Q: What is the target, and where does the binder sit?

A: It is a VOC domain-containing protein. The site is mostly strands and adjoining loops, offering hydrophobic side chains and exposed backbone. All structures and effects described here are computed predictions, which real binding may not follow.

Q: The target sequence is: MKIVVTSILVDDQAKAHAFYHHVLGFEPRHDIPMGKYRWLTLTSPNDPNGVELLLEPDAHPAAKTYKAALKQDGIPATSFGVRDIQAEYERLCKAGVHFTQPPTAMGPVTVAVFDDTCGNLIQIAQRH

The starting minibinder, 63 residues long, is: GISDDLRDLLRQMINSGAFPPAFRVELEEILDSDDADEEELRKILEPMLEILRRFADVDDDDQ

This is the structural model for those sequences.
Amino acid sequence: MKIVVTSILVDDQAKAHAFYHHVLGFEPRHDIPMGKYRWLTLTSPNDPNGVELLLEPDAHPAAKTYKAALKQDGIPATSFGVRDIQAEYERLCKAGVHFTQPPTAMGPVTVAVFDDTCGNLIQIAQRH
Amino acid sequence: GISDDLRDLLRQMINSGAFPPAFRVELEEILDSDDADEEELRKILEPMLEILRRFADVDDDDQ
Repeated sequence: MKIVVTSILVDDQAKAHAFYHHVLGFEPRHDIPMGKYRWLTLTSPNDPNGVELLLEPDAHPAAKTYKAALKQDGIPATSFGVRDIQAEYERLCKAGVHFTQPPTAMGPVTVAVFDDTCGNLIQIAQRH
Repeated sequence: GISDDLRDLLRQMINSGAFPPAFRVELEEILDSDDADEEELRKILEPMLEILRRFADVDDDDQ
């Protein structure tokens, strides 16, 4: 059994694509028009055959309620691994990304949390 | 016809749960439309079938 696709719920796919590709540095993988939405996926840099992140429209009413609840509670929607969290933090701050939690040591890991502008908080983590 | 076969395949994929909720709504509208032709259906189906083929390819070369 192998994880091949996972999703994050987004309010606007074009905005999300610009943020996840140009700001976060994920690489476009698929873009298939399906009516007013797109099957829109990205992969980690230099991993074109890796797990695909689907930028899933939050059109279902339950999706909007769930995203709002997680964000209100300060709960990240997902976590991404980084090689150098301090360098990523500084780069993303210069790019105008709003961090709700700066790099903070949590035992064997350091974590940070930012607002993806798409209705989610995102955690990044560096293992020591 | 080929168009009918493509419609049946897309309907089967929708009914099997291959698509998240927002896509199912849009794809069902396409299938219910008289305007969708073979070319429009292929623009969806061909890349999606290729994706599913790659996902199903979890043989020993992945190990």

How do they meet?

A: Binder helix 2 and the preceding loop lie against target M34, Y37, W39 and P57, while helix 3 runs past target H30 and I32.

Q: What if the binder takes F to Y at position 23, E to R at position 50 and I to V at position 51?

A: F23 nestles among target M34, Y37, R38, W39, L54 and P57, I51 touches target H30, and E50 has no steady partner. The mutant is predicted to be deleterious, so the start remains the running best. No reliable pose emerges to explain why.

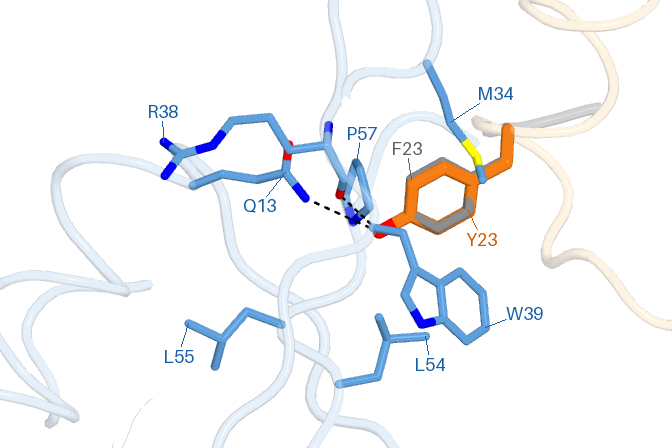
F to Y at position 23 near target M34 and W39, with the old side chain gray, the new orange and target residues blue. The close-ups each come from a single predicted structure, whose polar contacts are dashed; some don't hold up in repeat predictions, and the text doesn't count them.

Q: And I to S at position 51 with R to E at position 54?

A: I51 rests on target H30, and R54 lies near the like-charged target R29. The pair is predicted to destabilize the complex. S51 hydrogen-bonds to target E52 and E54 finds no partner, while packing lost elsewhere, on target V5, I32 and Y37, may outweigh the relief from repulsion.

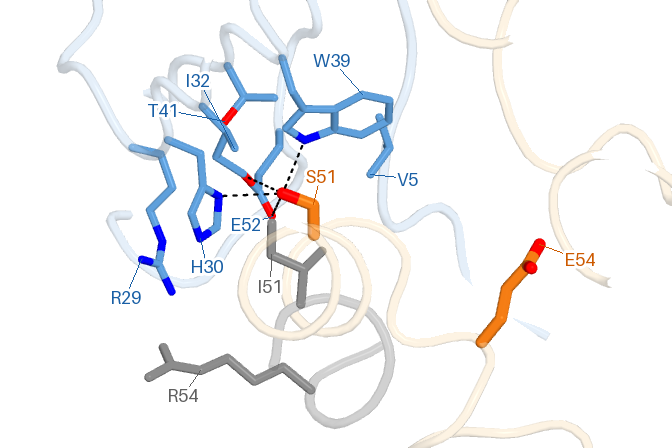
I to S at position 51 and R to E at position 54, near target R29, H30 and E52.

Q: What about P to T at position 21 and E to D at position 26?

A: P21 touches target H60. E26 lies along target G35, K36 and Y37, hydrogen-bonding to the K36 backbone. The prediction is strongly deleterious, with no dependable placement. Aspartate may be too short for that bond, or the proline's rigidity may be missed.

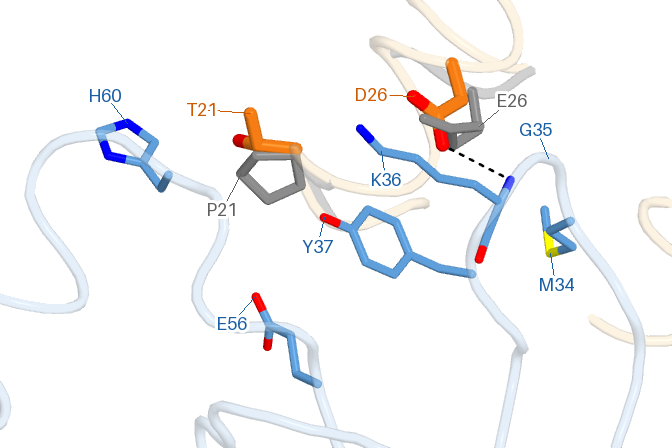
E to D at position 26 and P to T at position 21, near target K36 and H60.

Q: How about F to Y at position 23, P to N at position 47 and R to I at position 54?

A: F23 fills the pocket by target W39, P47 touches target I32, and R54 neighbours target R29. This mutant is predicted to be beneficial and becomes the running best. Y23 keeps the ring's packing and adds hydrogen bonds to target Q13 and the R38 backbone. N47 bonds to the target's P33 backbone, and I54 trades charge repulsion for packing on target H30. Each could help, but none is isolated, and Y23 also appeared in a deleterious mutant.

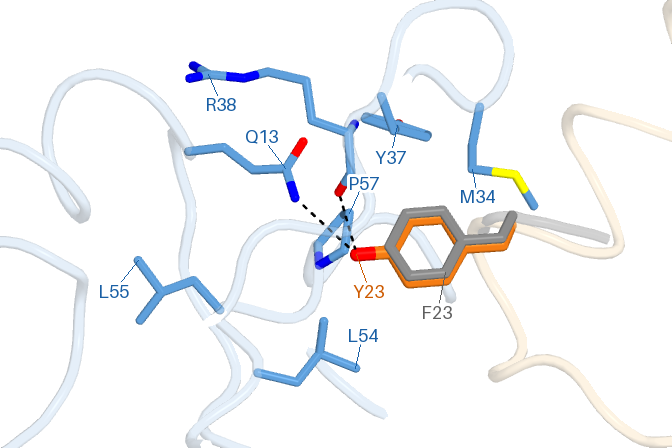
F to Y at position 23, among target Q13, Y37 and R38.

Q: And E to R at position 50 with F to V at position 55?

A: In the running best, E50 touches target I32, and F55 touches target V5 and W39. The pair is predicted to stabilize the complex and is carried forward. R50 stays on I32 and V55 keeps only W39, so the contacts do not explain the gain.

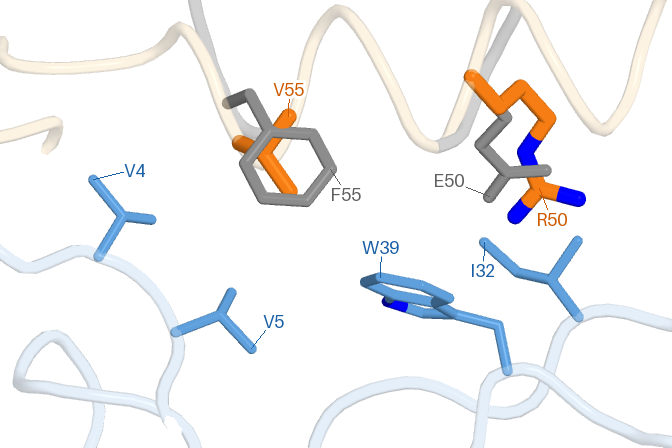
F to V at position 55 and E to R at position 50, near target V5, I32 and W39.

Q: What of E to R at position 26, N to K at position 47 and D to Y at position 57?

A: E26 and N47 bond to the target backbone at K36 and P33, while D57 grazes target V4. The mutant is predicted to be highly deleterious and cannot be placed reliably. Both bonds are at risk, and target K36 may repel the arginine.

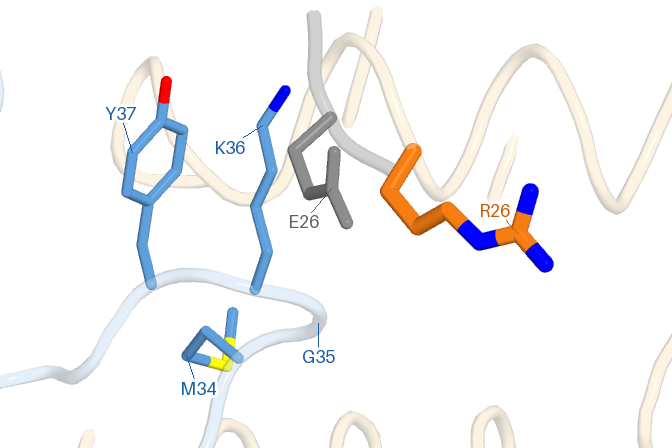
E to R at position 26, overlaid on the earlier pose beside target K36 and Y37.

Q: Consider Y to L at position 23, I to V at position 30 and D to N at position 57.

A: Y23 occupies its pocket, whereas I30 and D57 only brush target G35 and V4. These mutations are predicted to destabilize the complex greatly. L23 retains just target M34 and Y37, V30 has no steady contact, and N57 stays marginal. Losing the ring and its hydrogen bonds is the likeliest cause.

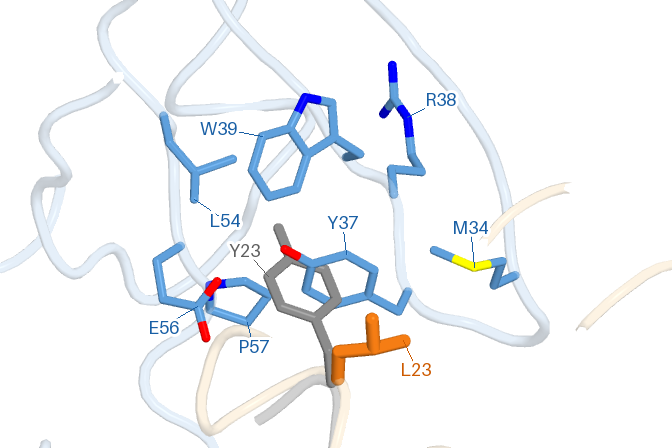
Y to L at position 23, among target M34, Y37 and W39.

Q: And M to A at position 48, I to V at position 51 and D to G at position 57?

A: M48 touches target M34, I51 touches target I32, M34 and W39, and D57 skims target V4. The mutant is predicted to be neutral and is not kept. V51 holds the same partners, while A48 and G57 make only glancing contact, suggesting that the long methionine is dispensable.

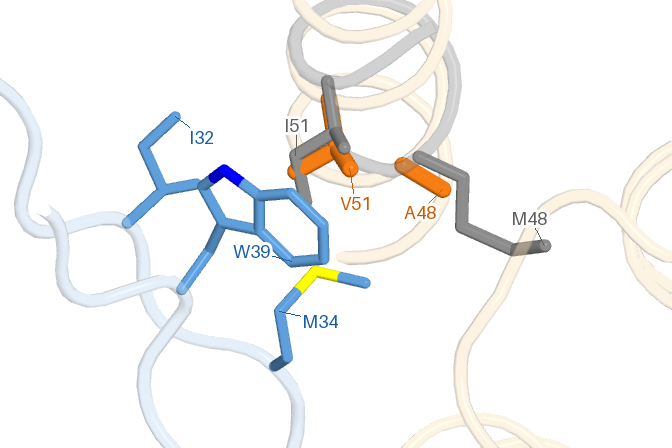
I to V at position 51 and M to A at position 48, near target I32, M34 and W39.

Q: What about R to L at position 50 and I to Y at position 54?

A: R50 leans on target I32, and I54 on target H30. The predicted effect is deleterious. Both contacts persist and Y54 also reaches I32, so the cause is unclear from the contacts.

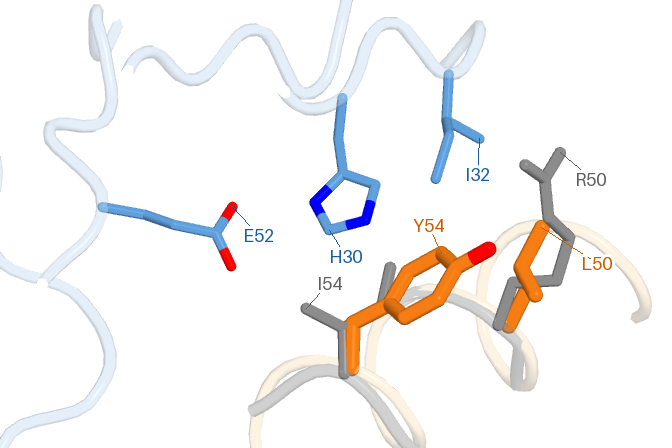
I to Y at position 54 and R to L at position 50, near target H30 and I32.

Q: How do P to I at position 20, E to A at position 26 and R to M at position 50 fare?

A: P20 touches target W39 and E56, E26 holds the target's K36 loop, and R50 touches target I32. Together they are predicted to be strongly deleterious. I20 and M50 keep their partners, but A26 reaches only target Y37. The missing backbone bond probably matters, despite a new salt bridge from binder E29 to target K36.

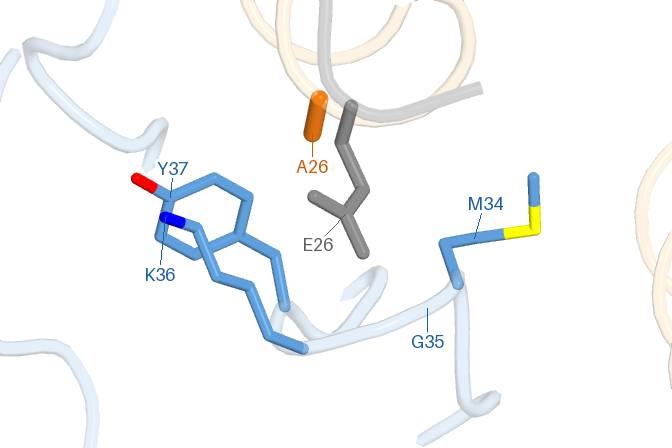
E to A at position 26, beside target G35, K36 and Y37.

Q: And F to W at position 19, E to K at position 26 and V to G at position 55?

A: F19 sits on target M34, E26 on the target's K36 loop, and V55 on target W39. Severe destabilization of the complex is predicted, without a trustworthy pose. Lysine may repel K36, tryptophan may crowd M34, and glycine may loosen helix 3.

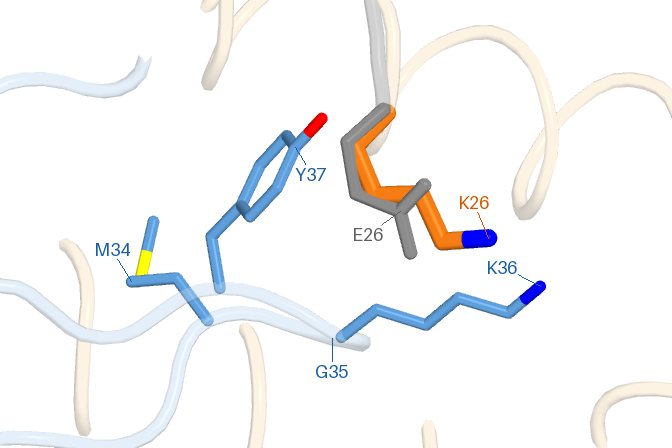
E to K at position 26, beside target M34, K36 and Y37.

Q: What follows from P to A at position 21 and I to W at position 51?

A: P21 meets target H60, and I51 meets target I32, M34 and W39. The pair is predicted to be deleterious. A21 keeps H60, but W51 sits on target V5, W39, T41 and L54, and binder F19 and M48 leave target M34. The bulky ring seems to disturb the surrounding packing.

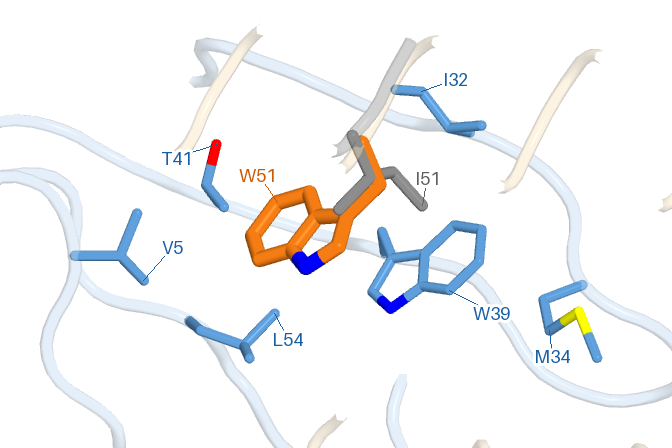
I to W at position 51, among target V5, M34, W39 and T41.

Q: And S to T at position 16 with L to T at position 49?

A: Neither residue steadily touches the target. The mutant is predicted to be neutral, and the running best stands. The threonines also stay clear, which probably explains the indifference.

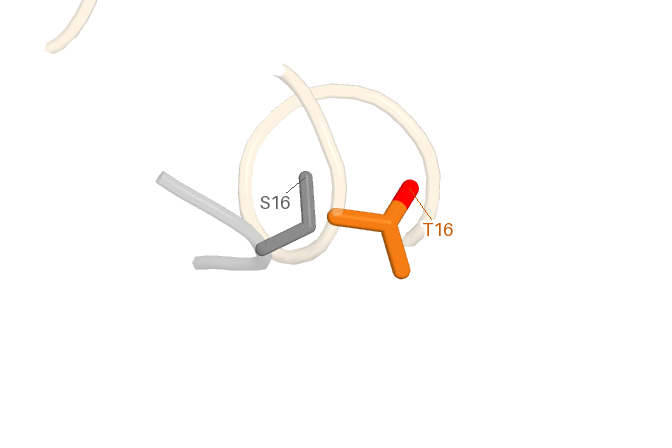
S to T at position 16, with no target residue near enough to draw.

Q: What about E to K at position 26, L to K at position 27 and N to A at position 47?

A: E26 and N47 bond to target backbone, and L27 covers target M34. This is predicted to destabilize the complex sharply. The pose is uncertain, but those bonds are probably lost, and a charged lysine is a poor match for the hydrophobic M34.

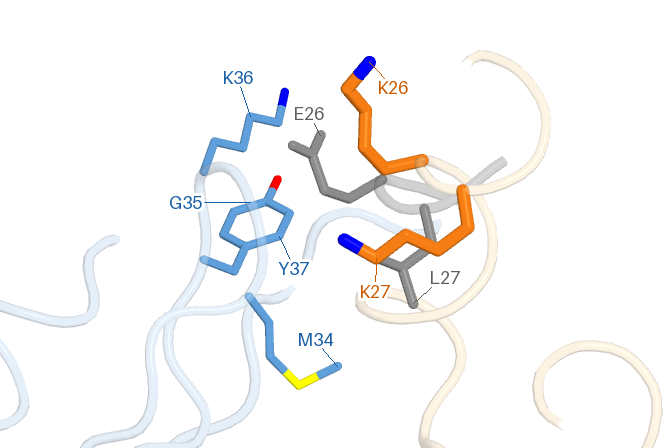
E to K at position 26 and L to K at position 27, near target M34 and K36.

Q: And N to R at position 47 with M to F at position 48?

A: N47 touches target I32 and bonds to the P33 backbone, while M48 touches target M34. The mutant is predicted to be very deleterious. R47 lies on I32 and P33 without the bond, and F48 loses steady contact. Since alanine was tolerated at 48, the lost bond or the added bulk seems likelier to blame than the missing methionine.

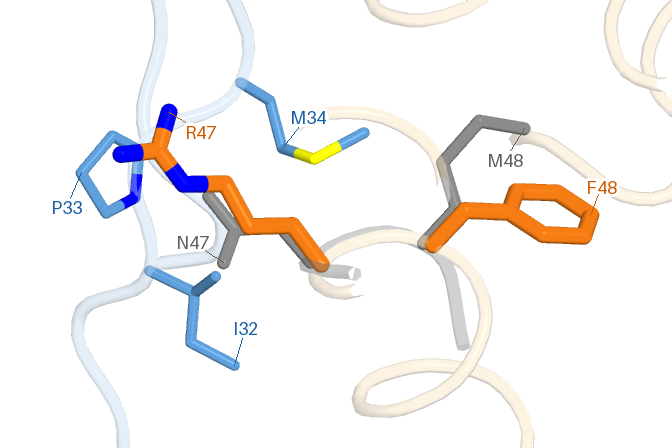
N to R at position 47 and M to F at position 48, near target I32, P33 and M34.

Q: How about I to M at position 2, V to E at position 25 and L to I at position 27?

A: Only L27 has a steady partner, target M34. The mutant is predicted to stabilize the complex and becomes the running best. I27 keeps M34, E25 grazes target H60, M2 makes no lasting contact, and binder A22 regains target Y37. Helix 2 may sit better, though no single mutation can take the credit.

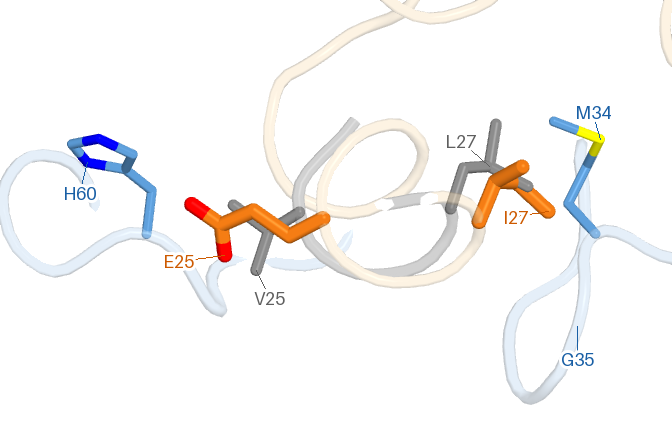
L to I at position 27 and V to E at position 25, near target M34 and H60.

Q: What of P to R at position 20, A to V at position 22 and I to Y at position 51?

A: P20 and I51 both touch target W39, and A22 fits against target Y37 and P57. A strongly deleterious effect is predicted, with no credible pose. All the replacements are larger, so crowding is plausible.

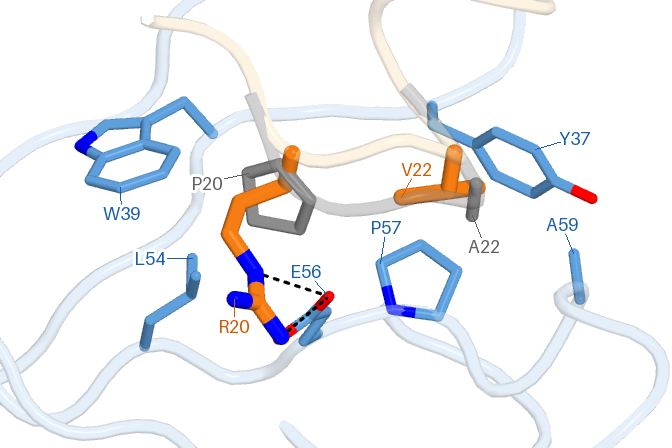
A to V at position 22 and P to R at position 20, near target Y37, W39 and P57.

Q: And F to Y at position 19, P to K at position 20 and I to F at position 51?

A: The original residues cover target I32, M34, W39 and E56 between them. The mutant is predicted to destabilize the complex badly, and its placement is unresolved. A ring at 51 may not fit, and losing proline may slacken the binder's loop.

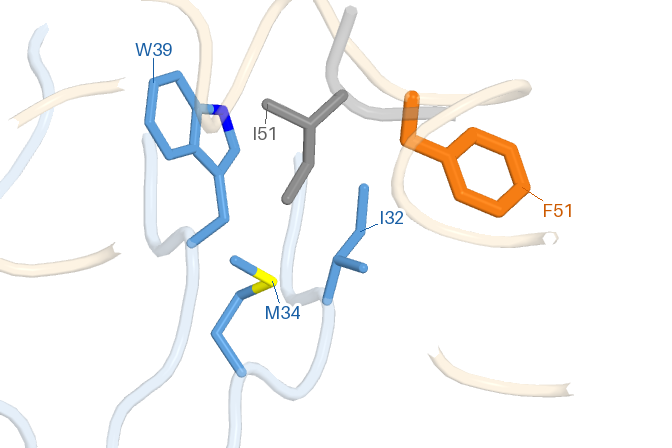
I to F at position 51, overlaid on the earlier pose by target I32, M34 and W39.

Q: What about Y to V at position 23 and E to Q at position 26?

A: Y23 bonds to target Q13 and R38 from its pocket, and E26 bonds to the target's K36 backbone. The pair is predicted to be highly deleterious. V23 reaches only target M34 and Y37, and binder I27 loses M34. Q26 preserves the glutamate's contacts, which points to the missing ring, although the lost charge could contribute.

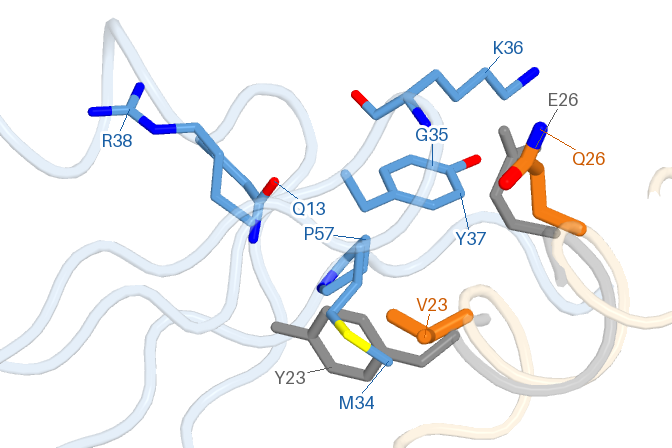
Y to V at position 23 and E to Q at position 26, near target Q13, K36 and Y37.

Q: Which design is best overall?

A: The one combining M2, Y23, E25, I27, N47, R50, I54 and V55. Together these are predicted to be strongly beneficial relative to the start, with a confidently modelled interface.

Its sequence is: GMSDDLRDLLRQMINSGAFPPAYREEIEEILDSDDADEEELRKILENMLRILRIVADVDDDDQ

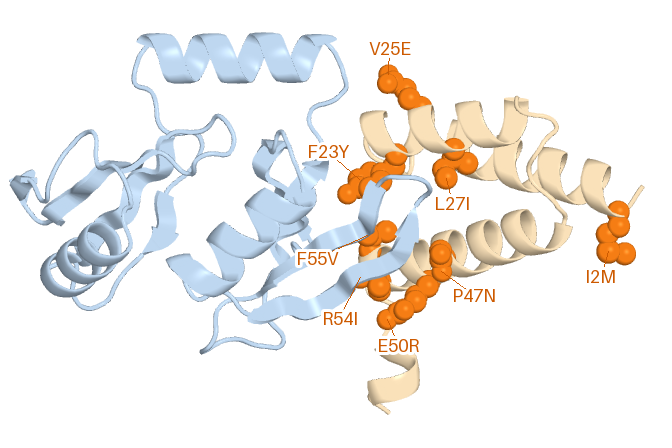
The final complex, with the target pale blue, the binder pale orange and side chains that differ from the start as orange spheres.

Q: What does this target want from a binder?

A: On helix 2, the predictions favor tyrosine at 23, packing by target W39 while bonding to Q13 and the R38 backbone, and glutamate at 26, reaching the target's K36 backbone. On helix 3, they favor asparagine at 47 for the target's P33 backbone. Around these, they favor hydrophobic cover for target H30, I32, M34 and W39, supplied by binder F19, P20 and compact branched residues at 27, 51, 54 and 55. Binder R50 also rests on target I32, and a small A22 fits against target Y37.

The predictions disfavor aliphatic residues at 23, short or positive ones at 26, long positive ones at 47, aromatic rings at 51 and replacement of P20. Because the mutations come in groups, each of these preferences is an inference.